# Editing a nanobody against a DUF86 domain-containing protein

The target is a DUF86 domain-containing protein from Promicromonospora, possibly one domain of it: MTGGVAGSTGGDGAADREKVARYLADLARFGEQARRLVSEGHEAYMAQTFDGERSRGFGEHIVLNIATVAERLPEWFKEQHPDIGWPALKGMRNLIAHVYDGVDDELVWRALEKRVPWMVEELLH

The starting binder is a nanobody (VHH): QVQLVETGGGLVQPGGSLRLSCTASGFTRPLKLMTWYRQAPGKQRELVAVIIPKYGLTNYTDSVRGRFTISRDNTKNMVYLQMNSLKPEDTAVYYCNVNGRESWGQGTQVTVSS

In silico complex, binder last:
Amino acid sequence: MTGGVAGSTGGDGAADREKVARYLADLARFGEQARRLVSEGHEAYMAQTFDGERSRGFGEHIVLNIATVAERLPEWFKEQHPDIGWPALKGMRNLIAHVYDGVDDELVWRALEKRVPWMVEELLH
Amino acid sequence: QVQLVETGGGLVQPGGSLRLSCTASGFTRPLKLMTWYRQAPGKQRELVAVIIPKYGLTNYTDSVRGRFTISRDNTKNMVYLQMNSLKPEDTAVYYCNVNGRESWGQGTQVTVSS
């Protein structure tokens, strides 16, 4: 093995494009999840009940998944869509700050309500 | 609102072929992302194929790569899955999906058996 990196990395352009297809399908699914969650209403999302806790937990899951996709999408694809604000999407993970006291539920809600649907529409339109 | 109708399933022998069709209605815009899923009895629904026309991209789960081809007819809001070299493990109900929505049609049964 002569270093092991050049052959496998340089020859995978088709695999890279296929990964983008899968990531975009995931983003579409996450966007629909966000749309459905938001359709239940802000009051329900913020409720201090078991159902509200489940809703917020799911909302956080959606945000984390989107941030992961934004992190893993290839740079060539992200360069084709500079208006998306990829650093901001990756940074949505910070809304779920495990080191600090609690999650800012209102910021997560606003991301699910506005940022996420807009991003999905922009990418798939 | 959005309605999905899958057709084209049936009983075939191993090695046979089928072409599934999905008609999507209730859309005001062209379909932007289309997928096929399948669900065998007692199992979770799994992704089979994706097509995203805007980018010229497709993806297939490894077990069907090279045997199945996803395509679409932009003028009729139709999505197809050409399934060749069918195997018993392809037996499932097949569902199409559009734009990642969580609404599903009734699906179409594919049975590969001797």

Residues are numbered sequentially along each chain, with no antibody numbering scheme. All structures and outcomes here are computed, and none has been confirmed by experiment.

The site on the target is mostly helical, spanning Arg17 to Arg36, Trp76 to His81, and Val120 to His125. Hydrophobic residues such as Val20, Ala21, Leu24, Ala25 and Phe77 lie alongside charged ones such as Glu18, Arg36 and Glu121. The nanobody's CDR2 loop makes most of the starting contacts, while CDR1 reaches the target's C-terminal end and CDR3 meets the target's Glu32 and Arg36.

Each trial edits the binder and is compared with the baseline, the best design up to that point.

## Trial 1: Arg101Phe

Arg101Phe, in CDR3, leaves the modelled interface about the same. Both side chains pack against the target's Glu32, and the binder's Val50 picks up a contact with target Ala21. Arginine might seem the natural partner for a glutamate, but it forms no salt bridge in this baseline, which may be why its charge is dispensable. The edit is not kept.

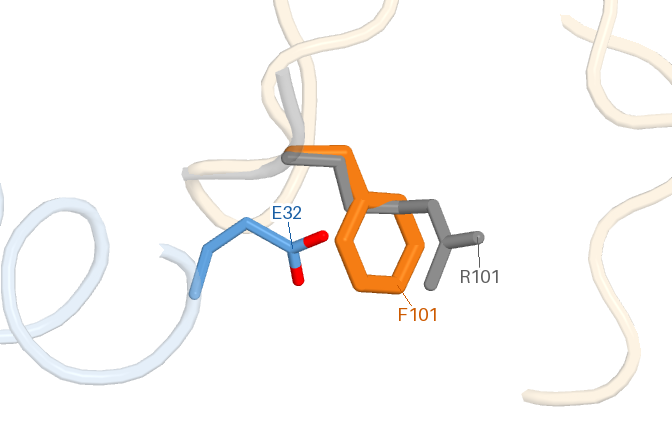
Arg101Phe beside target Glu32, with the old side chain in gray, the new one in orange and target residues in blue. In every panel, a dashed line is a polar contact in that particular model; the discussion ignores those that don't recur across predictions.

## Trial 2: Leu57Phe

With Leu57Phe in CDR2, the modelled interface improves. Leucine rests on the target's Arg17, Val20 and Ala21, and phenylalanine keeps all three while also reaching Trp76. The larger, flat ring probably covers this greasy patch more fully.

The gain comes despite losses elsewhere: binder Leu33 leaves target Leu124, binder Val50 leaves target Ala25, and binder Lys54 gives up a hydrogen bond to the backbone of target Leu123. This design becomes the baseline.

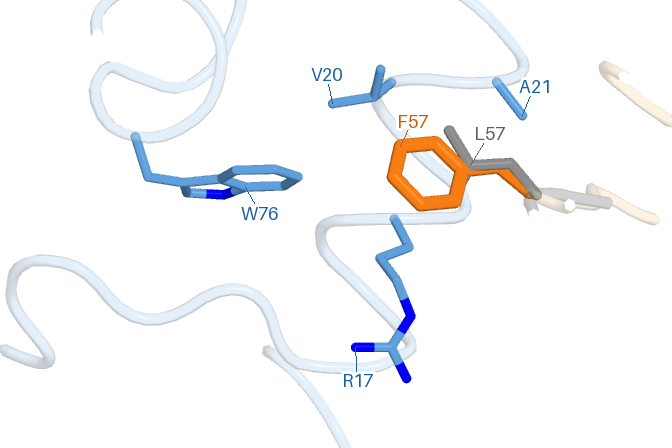
Leu57Phe with target Arg17, Val20, Ala21 and Trp76.

## Trial 3: Tyr55Gln

Tyr55Gln, also in CDR2, makes the modelled interface deteriorate sharply. In the baseline, the tyrosine packs among the target's Leu24, Phe77, His81 and Leu123, and hydrogen bonds to His81 and the Leu123 backbone. The variant cannot be placed reliably on the target, so its own contacts are unknown. Glutamine can form hydrogen bonds, but it probably cannot replace the ring's broad nonpolar face. Tyr55 stays.

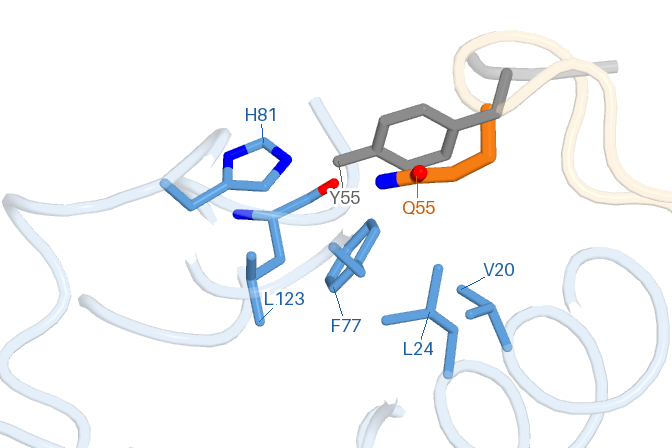
Tyr55Gln overlaid on the baseline pose, with target Val20, Leu24, Phe77, His81 and Leu123.

## Trial 4: Lys32Gln and Ile52Phe

When Lys32Gln in CDR1 is paired with Ile52Phe in CDR2, the modelled interface deteriorates badly. The baseline's Lys32 lies against target Leu124 and His125, and its Ile52 against target Ala21 and Leu24. No dependable binding pose emerges for the variant. A phenyl ring may be too bulky so close to the helix, but the two effects cannot be separated. Neither edit is kept.

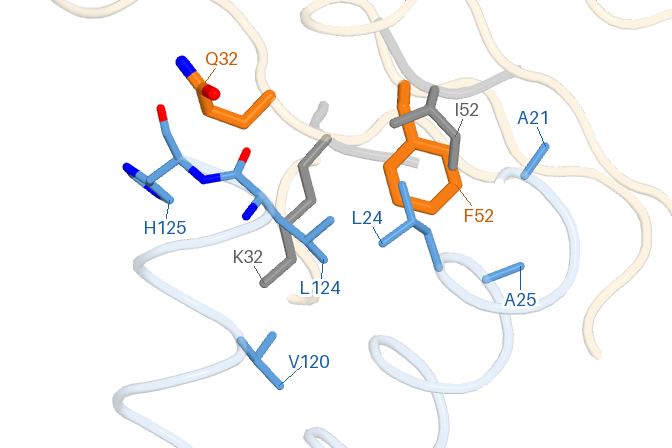
Lys32Gln and Ile52Phe with target Ala21, Leu24, Ala25, Val120, Leu124 and His125.

## Trial 5: Tyr55Arg

A large deterioration of the modelled interface follows Tyr55Arg, and the binder's position becomes uncertain. Arginine is long and has a flat end group, yet it would bring a positive charge to where tyrosine meets the target's Leu24, Phe77 and Leu123. Shielding a charge from water without an acidic partner is costly, which may contribute here. The baseline stands.

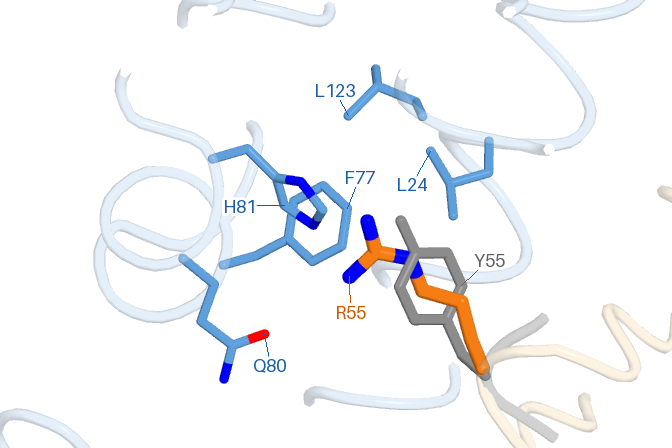
Tyr55Arg overlaid on the baseline pose, with target Leu24, Phe77, Gln80, His81 and Leu123.

## Trial 6: Phe57Gln

Phe57Gln causes the modelled interface to deteriorate steeply. It replaces the ring lying on target Arg17, Val20, Ala21 and Trp76 with a polar amide, and the prediction no longer settles on a pose. Glutamine is similar in size to the original leucine, so polarity is a likelier cause than size alone. Phe57 is retained.

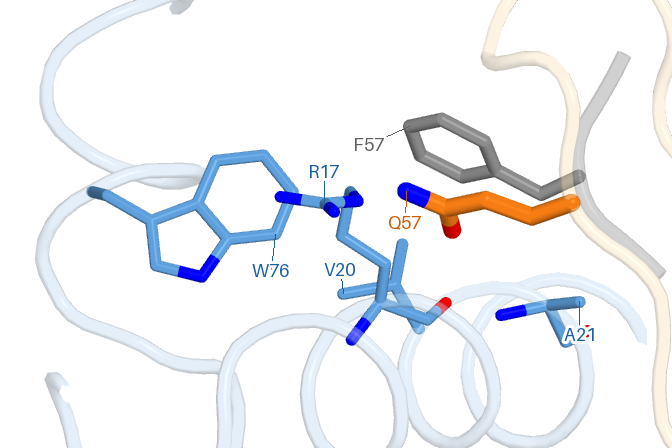
Phe57Gln with target Arg17, Val20, Ala21 and Trp76.

## Trial 7: Tyr55Asn

The modelled interface deteriorates severely with Tyr55Asn, leaving no trustworthy pose. Asparagine is shorter than glutamine and just as polar. It probably can neither fill the space between target Leu24 and Phe77 nor reach the tyrosine's hydrogen-bond partners. The edit is dropped.

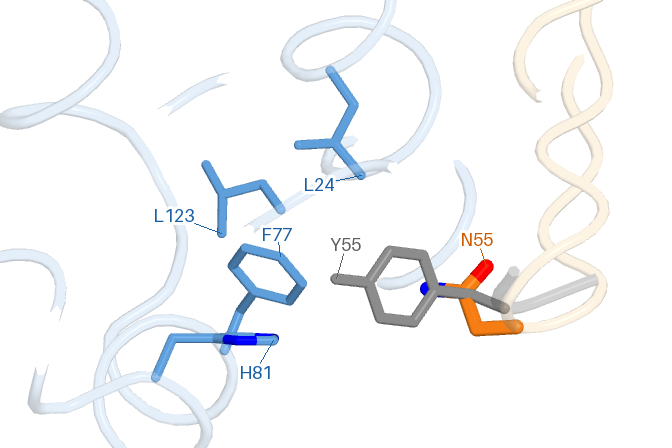
Tyr55Asn overlaid on the baseline pose, with target Leu24, Phe77, His81 and Leu123.

## Trial 8: Tyr55Ile

With Tyr55Ile, the modelled interface deteriorates greatly, and the placement is again unreliable. Isoleucine is hydrophobic, so a nonpolar side chain is apparently not enough for this pocket. It is short and branched, and has no hydroxyl to offer target His81 or the Leu123 backbone. Whether shape or hydrogen bonding matters more remains open. The baseline keeps its tyrosine.

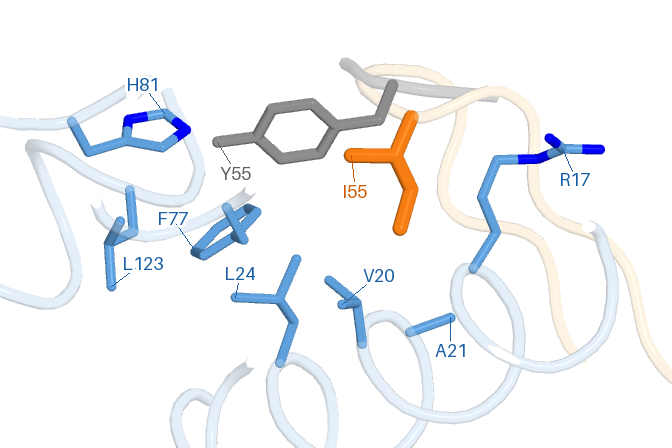
Tyr55Ile with target Arg17, Val20, Ala21, Leu24, Phe77, His81 and Leu123.

## Trial 9: Phe57Ser

Under Phe57Ser, the modelled interface deteriorates drastically and no credible pose remains. Small, polar serine would leave much of the target surface around Val20 and Trp76 uncovered. Together with leucine, phenylalanine and glutamine, it suggests that this position needs hydrophobic bulk. The edit is discarded.

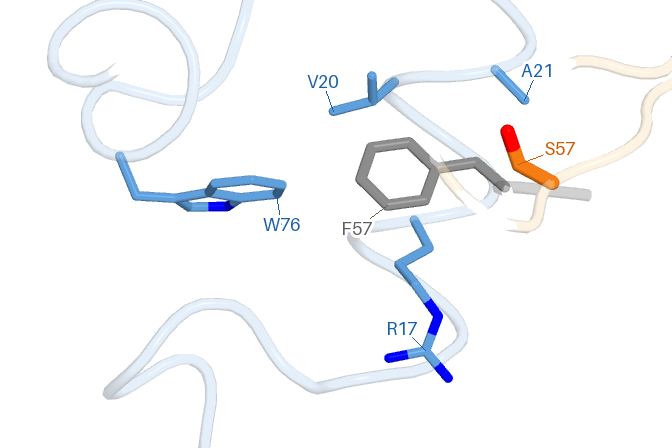
Phe57Ser with target Arg17, Val20, Ala21 and Trp76.

## Trial 10: Lys54Thr

Lys54Thr, in CDR2, brings a large deterioration in the modelled interface. The lysine lies along target Leu124 and His125 and hydrogen bonds to the backbone of Glu122, at the end of a helix. Helix C-termini expose carbonyl oxygens that suit a positively charged donor. Threonine is neutral and probably too short to do this job, though the variant has no reliable pose in which to check. Lys54 stays.

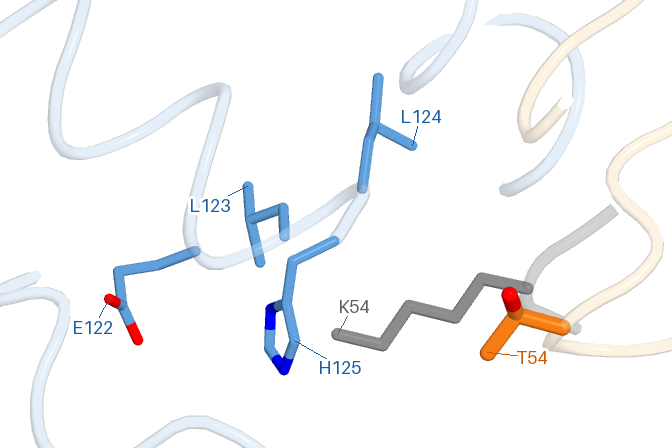
Lys54Thr with target Glu122, Leu123, Leu124 and His125.

## Trial 11: Asn59Asp

The modelled interface deteriorates with Asn59Asp in CDR2. Asparagine packs against target Glu18 and hydrogen bonds to its backbone. Aspartate keeps the packing and gains a salt bridge to target Arg22, but it loses the hydrogen bond and puts a negative charge near that of Glu18.

Elsewhere, binder Lys54 regains its bond to the target's Leu123 backbone, and binder Glu102 packs against target Arg36. The repulsion and the lost bond seem to outweigh these gains, so a new salt bridge has to be judged along with its neighbours. The edit is not kept.

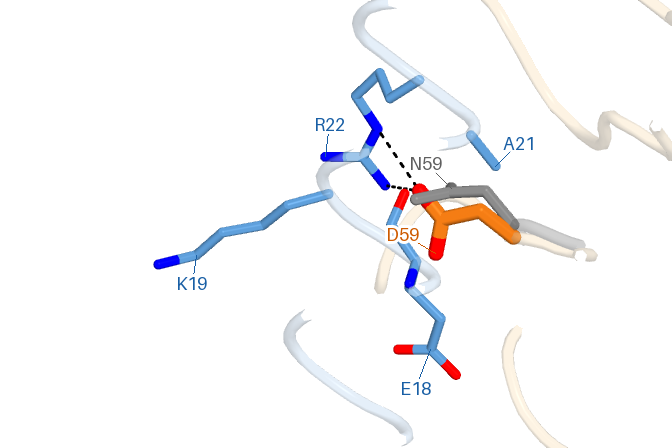
Asn59Asp with target Glu18, Lys19, Ala21 and Arg22.

## Trial 12: Thr58Tyr

Thr58Tyr, in CDR2, makes no appreciable difference to the modelled interface. Threonine only grazes the target's Arg17, Glu18 and Ala21, and tyrosine only grazes the last two. The added ring appears to find no surface to settle against, unlike the ring at neighbouring binder position 57. The baseline is unchanged.

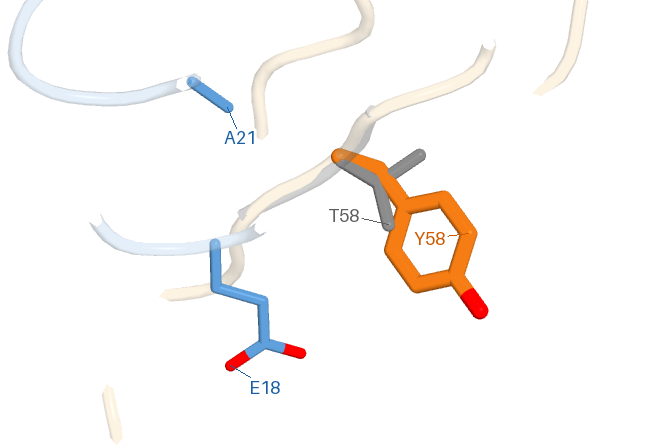
Thr58Tyr with target Glu18 and Ala21.

## Trial 13: Tyr55Ser

After Tyr55Ser, the modelled interface deteriorates sharply and the pose is unresolved. Serine keeps a hydroxyl but holds it near the binder's backbone, with no ring to pack against target Leu24 and Phe77. Like the earlier replacements, it suggests that the pocket needs tyrosine's combination of reach, flat surface and polar tip. The edit is set aside.

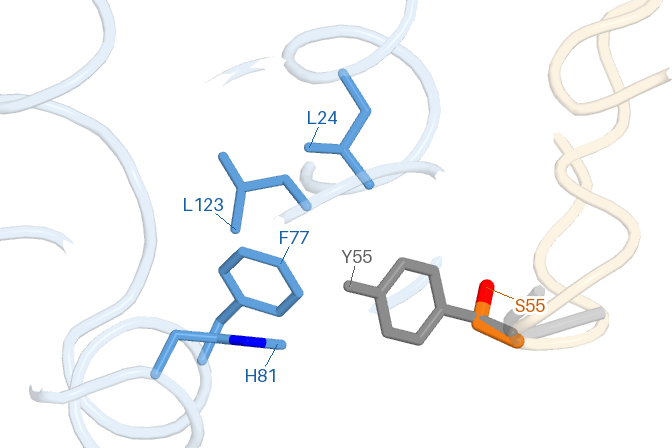
Tyr55Ser overlaid on the baseline pose, with target Leu24, Phe77, His81 and Leu123.

## Trial 14: Leu33Phe and Ile52Asn

Combining Leu33Phe in CDR1 with Ile52Asn makes the modelled interface deteriorate heavily, with no dependable pose. The baseline's Leu33 sits on target Ala25, and its Ile52 on target Ala21 and Leu24. Alanines let a binder come close to a helix, so the larger ring could crowd it, while asparagine would put an amide against nonpolar surface. Either edit or both could be responsible, and both are dropped.

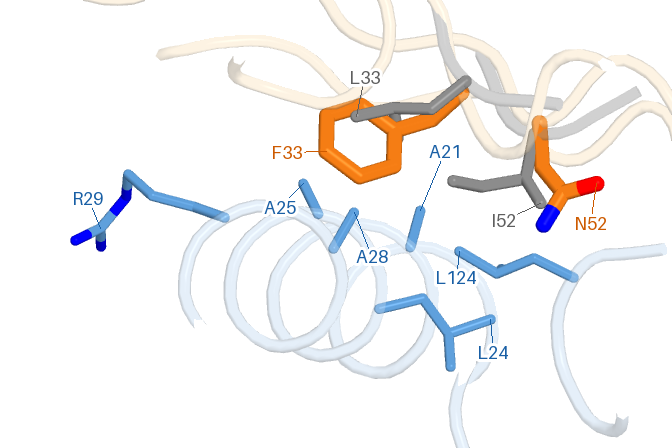
Leu33Phe and Ile52Asn overlaid on the baseline pose, with target Ala21, Leu24, Ala25, Ala28, Arg29 and Leu124.

## Trial 15: Lys32Ala and Leu33Arg

Lys32Ala and Leu33Arg together produce a severe deterioration of the modelled interface. Alanine removes most of the side chain that touches target Leu124 and His125, and arginine brings a long, charged group to the nonpolar contact with target Ala25. Both are plausible causes, but the variant's placement is uncertain and neither edit is tested alone. The baseline stands.

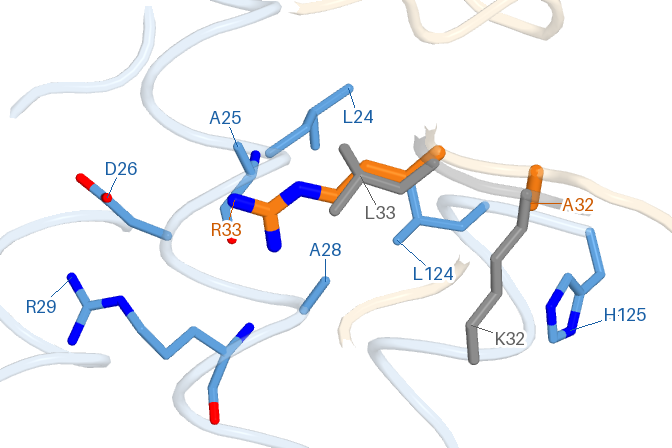
Lys32Ala and Leu33Arg overlaid on the baseline pose, with target Leu24, Ala25, Asp26, Ala28, Arg29, Leu124 and His125.

## Trial 16: Glu102Asp

With Glu102Asp in CDR3, the modelled interface improves. The glutamate forms a salt bridge with target Arg36 in the starting design but hardly reaches it in the current baseline. Aspartate restores that bridge, perhaps because its shorter, less flexible side chain holds the same charge in a better place.

Binder Val50 also returns to target Ala25, while binder Asn59 stops packing against target Glu18. The edit is carried forward.

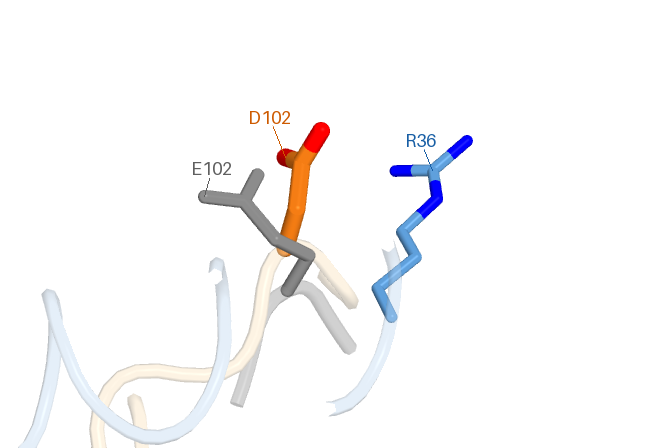
Glu102Asp with target Arg36.

## Trial 17: Lys32Trp

Lys32Trp improves the modelled interface. In this baseline, the lysine packs against target Leu124 and His125 and forms a salt bridge with Glu121. Tryptophan gives up that bridge but keeps the packing, extends it to target Ala28 and Val120, and hydrogen bonds to His125. The broad ring probably gains more from this largely nonpolar surface than the charge did.

Nearby, binder Arg29 gains a hydrogen bond to target His125 as binder Lys54 loses contact with it. At target Glu18, binder Asn59 packs again and the backbone of binder Tyr60 adds a hydrogen bond. This is the new baseline.

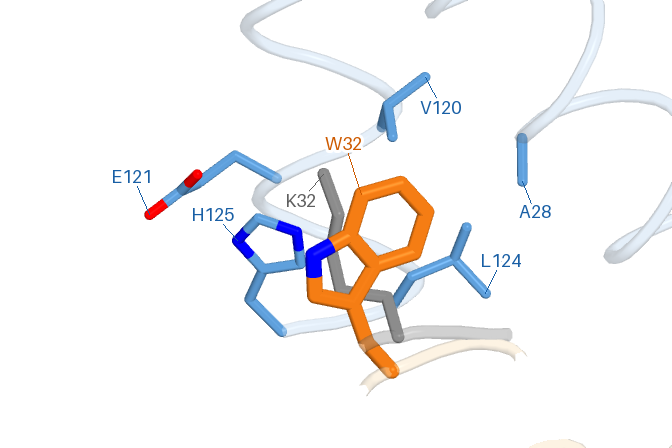
Lys32Trp with target Ala28, Val120, Glu121, Leu124 and His125.

## Trial 18: Ile52Lys and Asn59Leu

The modelled interface deteriorates greatly when Ile52Lys and Asn59Leu are made together, and no convincing pose is found. Lysine puts a charge where isoleucine meets target Ala21, Leu24 and Ala25. Leucine puts a nonpolar group where asparagine touches target Glu18 and Arg22 and bonds to the Glu18 backbone. Each looks mismatched to its surroundings, although their shares of the loss are unknown. Neither is kept.

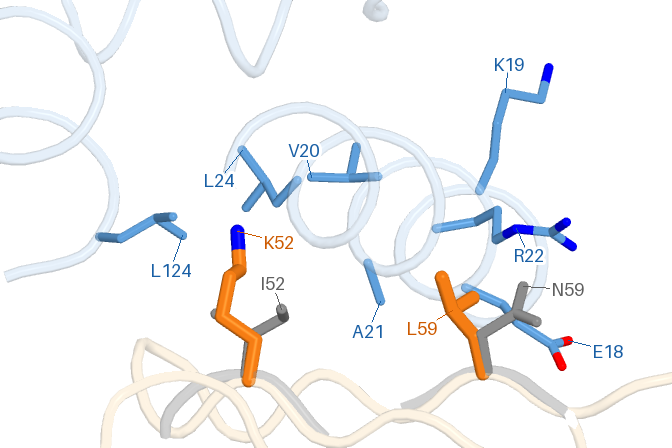
Ile52Lys and Asn59Leu overlaid on the baseline pose, with target Glu18, Lys19, Val20, Ala21, Arg22, Leu24 and Leu124.

## Trial 19: Trp32Tyr and Ile52Val

With Trp32Tyr and Ile52Val, the modelled interface improves. Tyrosine still packs against target Leu124 and His125, but lacks tryptophan's hydrogen bond and its contacts with Ala28 and Val120. Valine keeps target Ala21 and Leu24 and lets go of Ala25. Binder Lys54 returns to target His125, and binder Tyr60 loses its bond to target Glu18.

These contacts, mostly losses, do not explain the gain. Slightly smaller side chains of similar chemistry may fit more comfortably, but neither edit can be credited alone. Both are carried forward.

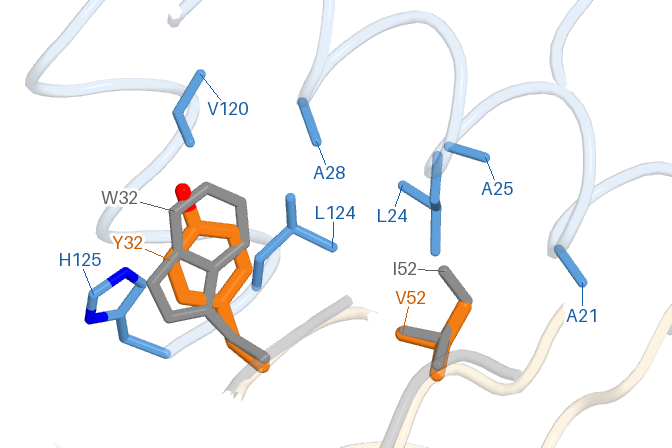
Trp32Tyr and Ile52Val with target Ala21, Leu24, Ala25, Ala28, Val120, Leu124 and His125.

## The final design

The best design overall comes from trial 19: QVQLVETGGGLVQPGGSLRLSCTASGFTRPLYLMTWYRQAPGKQRELVAVIVPKYGFTNYTDSVRGRFTISRDNTKNMVYLQMNSLKPEDTAVYYCNVNGRDSWGQGTQVTVSS

It differs from the start by Lys32Tyr, Ile52Val, Leu57Phe and Glu102Asp. Its modelled interface is greatly improved over the starting one, and its pose is predicted with confidence.

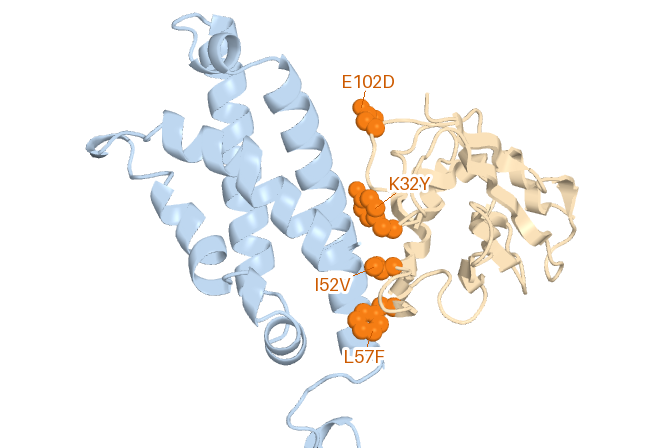
The whole final complex, with the target in pale blue, the binder in pale orange and the side chains that differ from the start as orange spheres.

## What this target wants from a binder

The predictions favor an interface built on CDR2. Binder position 55 needs tyrosine, ahead of every replacement tried, to pack among target Leu24, Phe77 and Leu123 and bond to His81. Position 57 needs a large hydrophobic side chain, best phenylalanine, over target Val20, Ala21 and Trp76. Lysine is preferred at binder position 54, by the target's helix end, and neutral asparagine at 59, beside target Glu18.

Around this core, the predictions favor an aromatic ring at binder position 32 against target Leu124 and His125, and aspartate at 102 facing target Arg36. Modest aliphatic side chains at binder positions 33 and 52 appear to suit the target's Ala21, Leu24 and Ala25, though that evidence comes only from paired edits. Binder Arg29 and Arg65 form salt bridges with target Glu121 and Glu18 respectively, but their importance is untested. Binder positions 58 and 101 each accept an aromatic replacement without benefit.

The predictions argue against removing the tyrosine at binder position 55, making 57 polar, trading Lys54 for a short neutral residue, or placing an acid at 59. More tentatively, they disfavor bulky, polar or charged side chains against the alanine-rich face of the target's helix.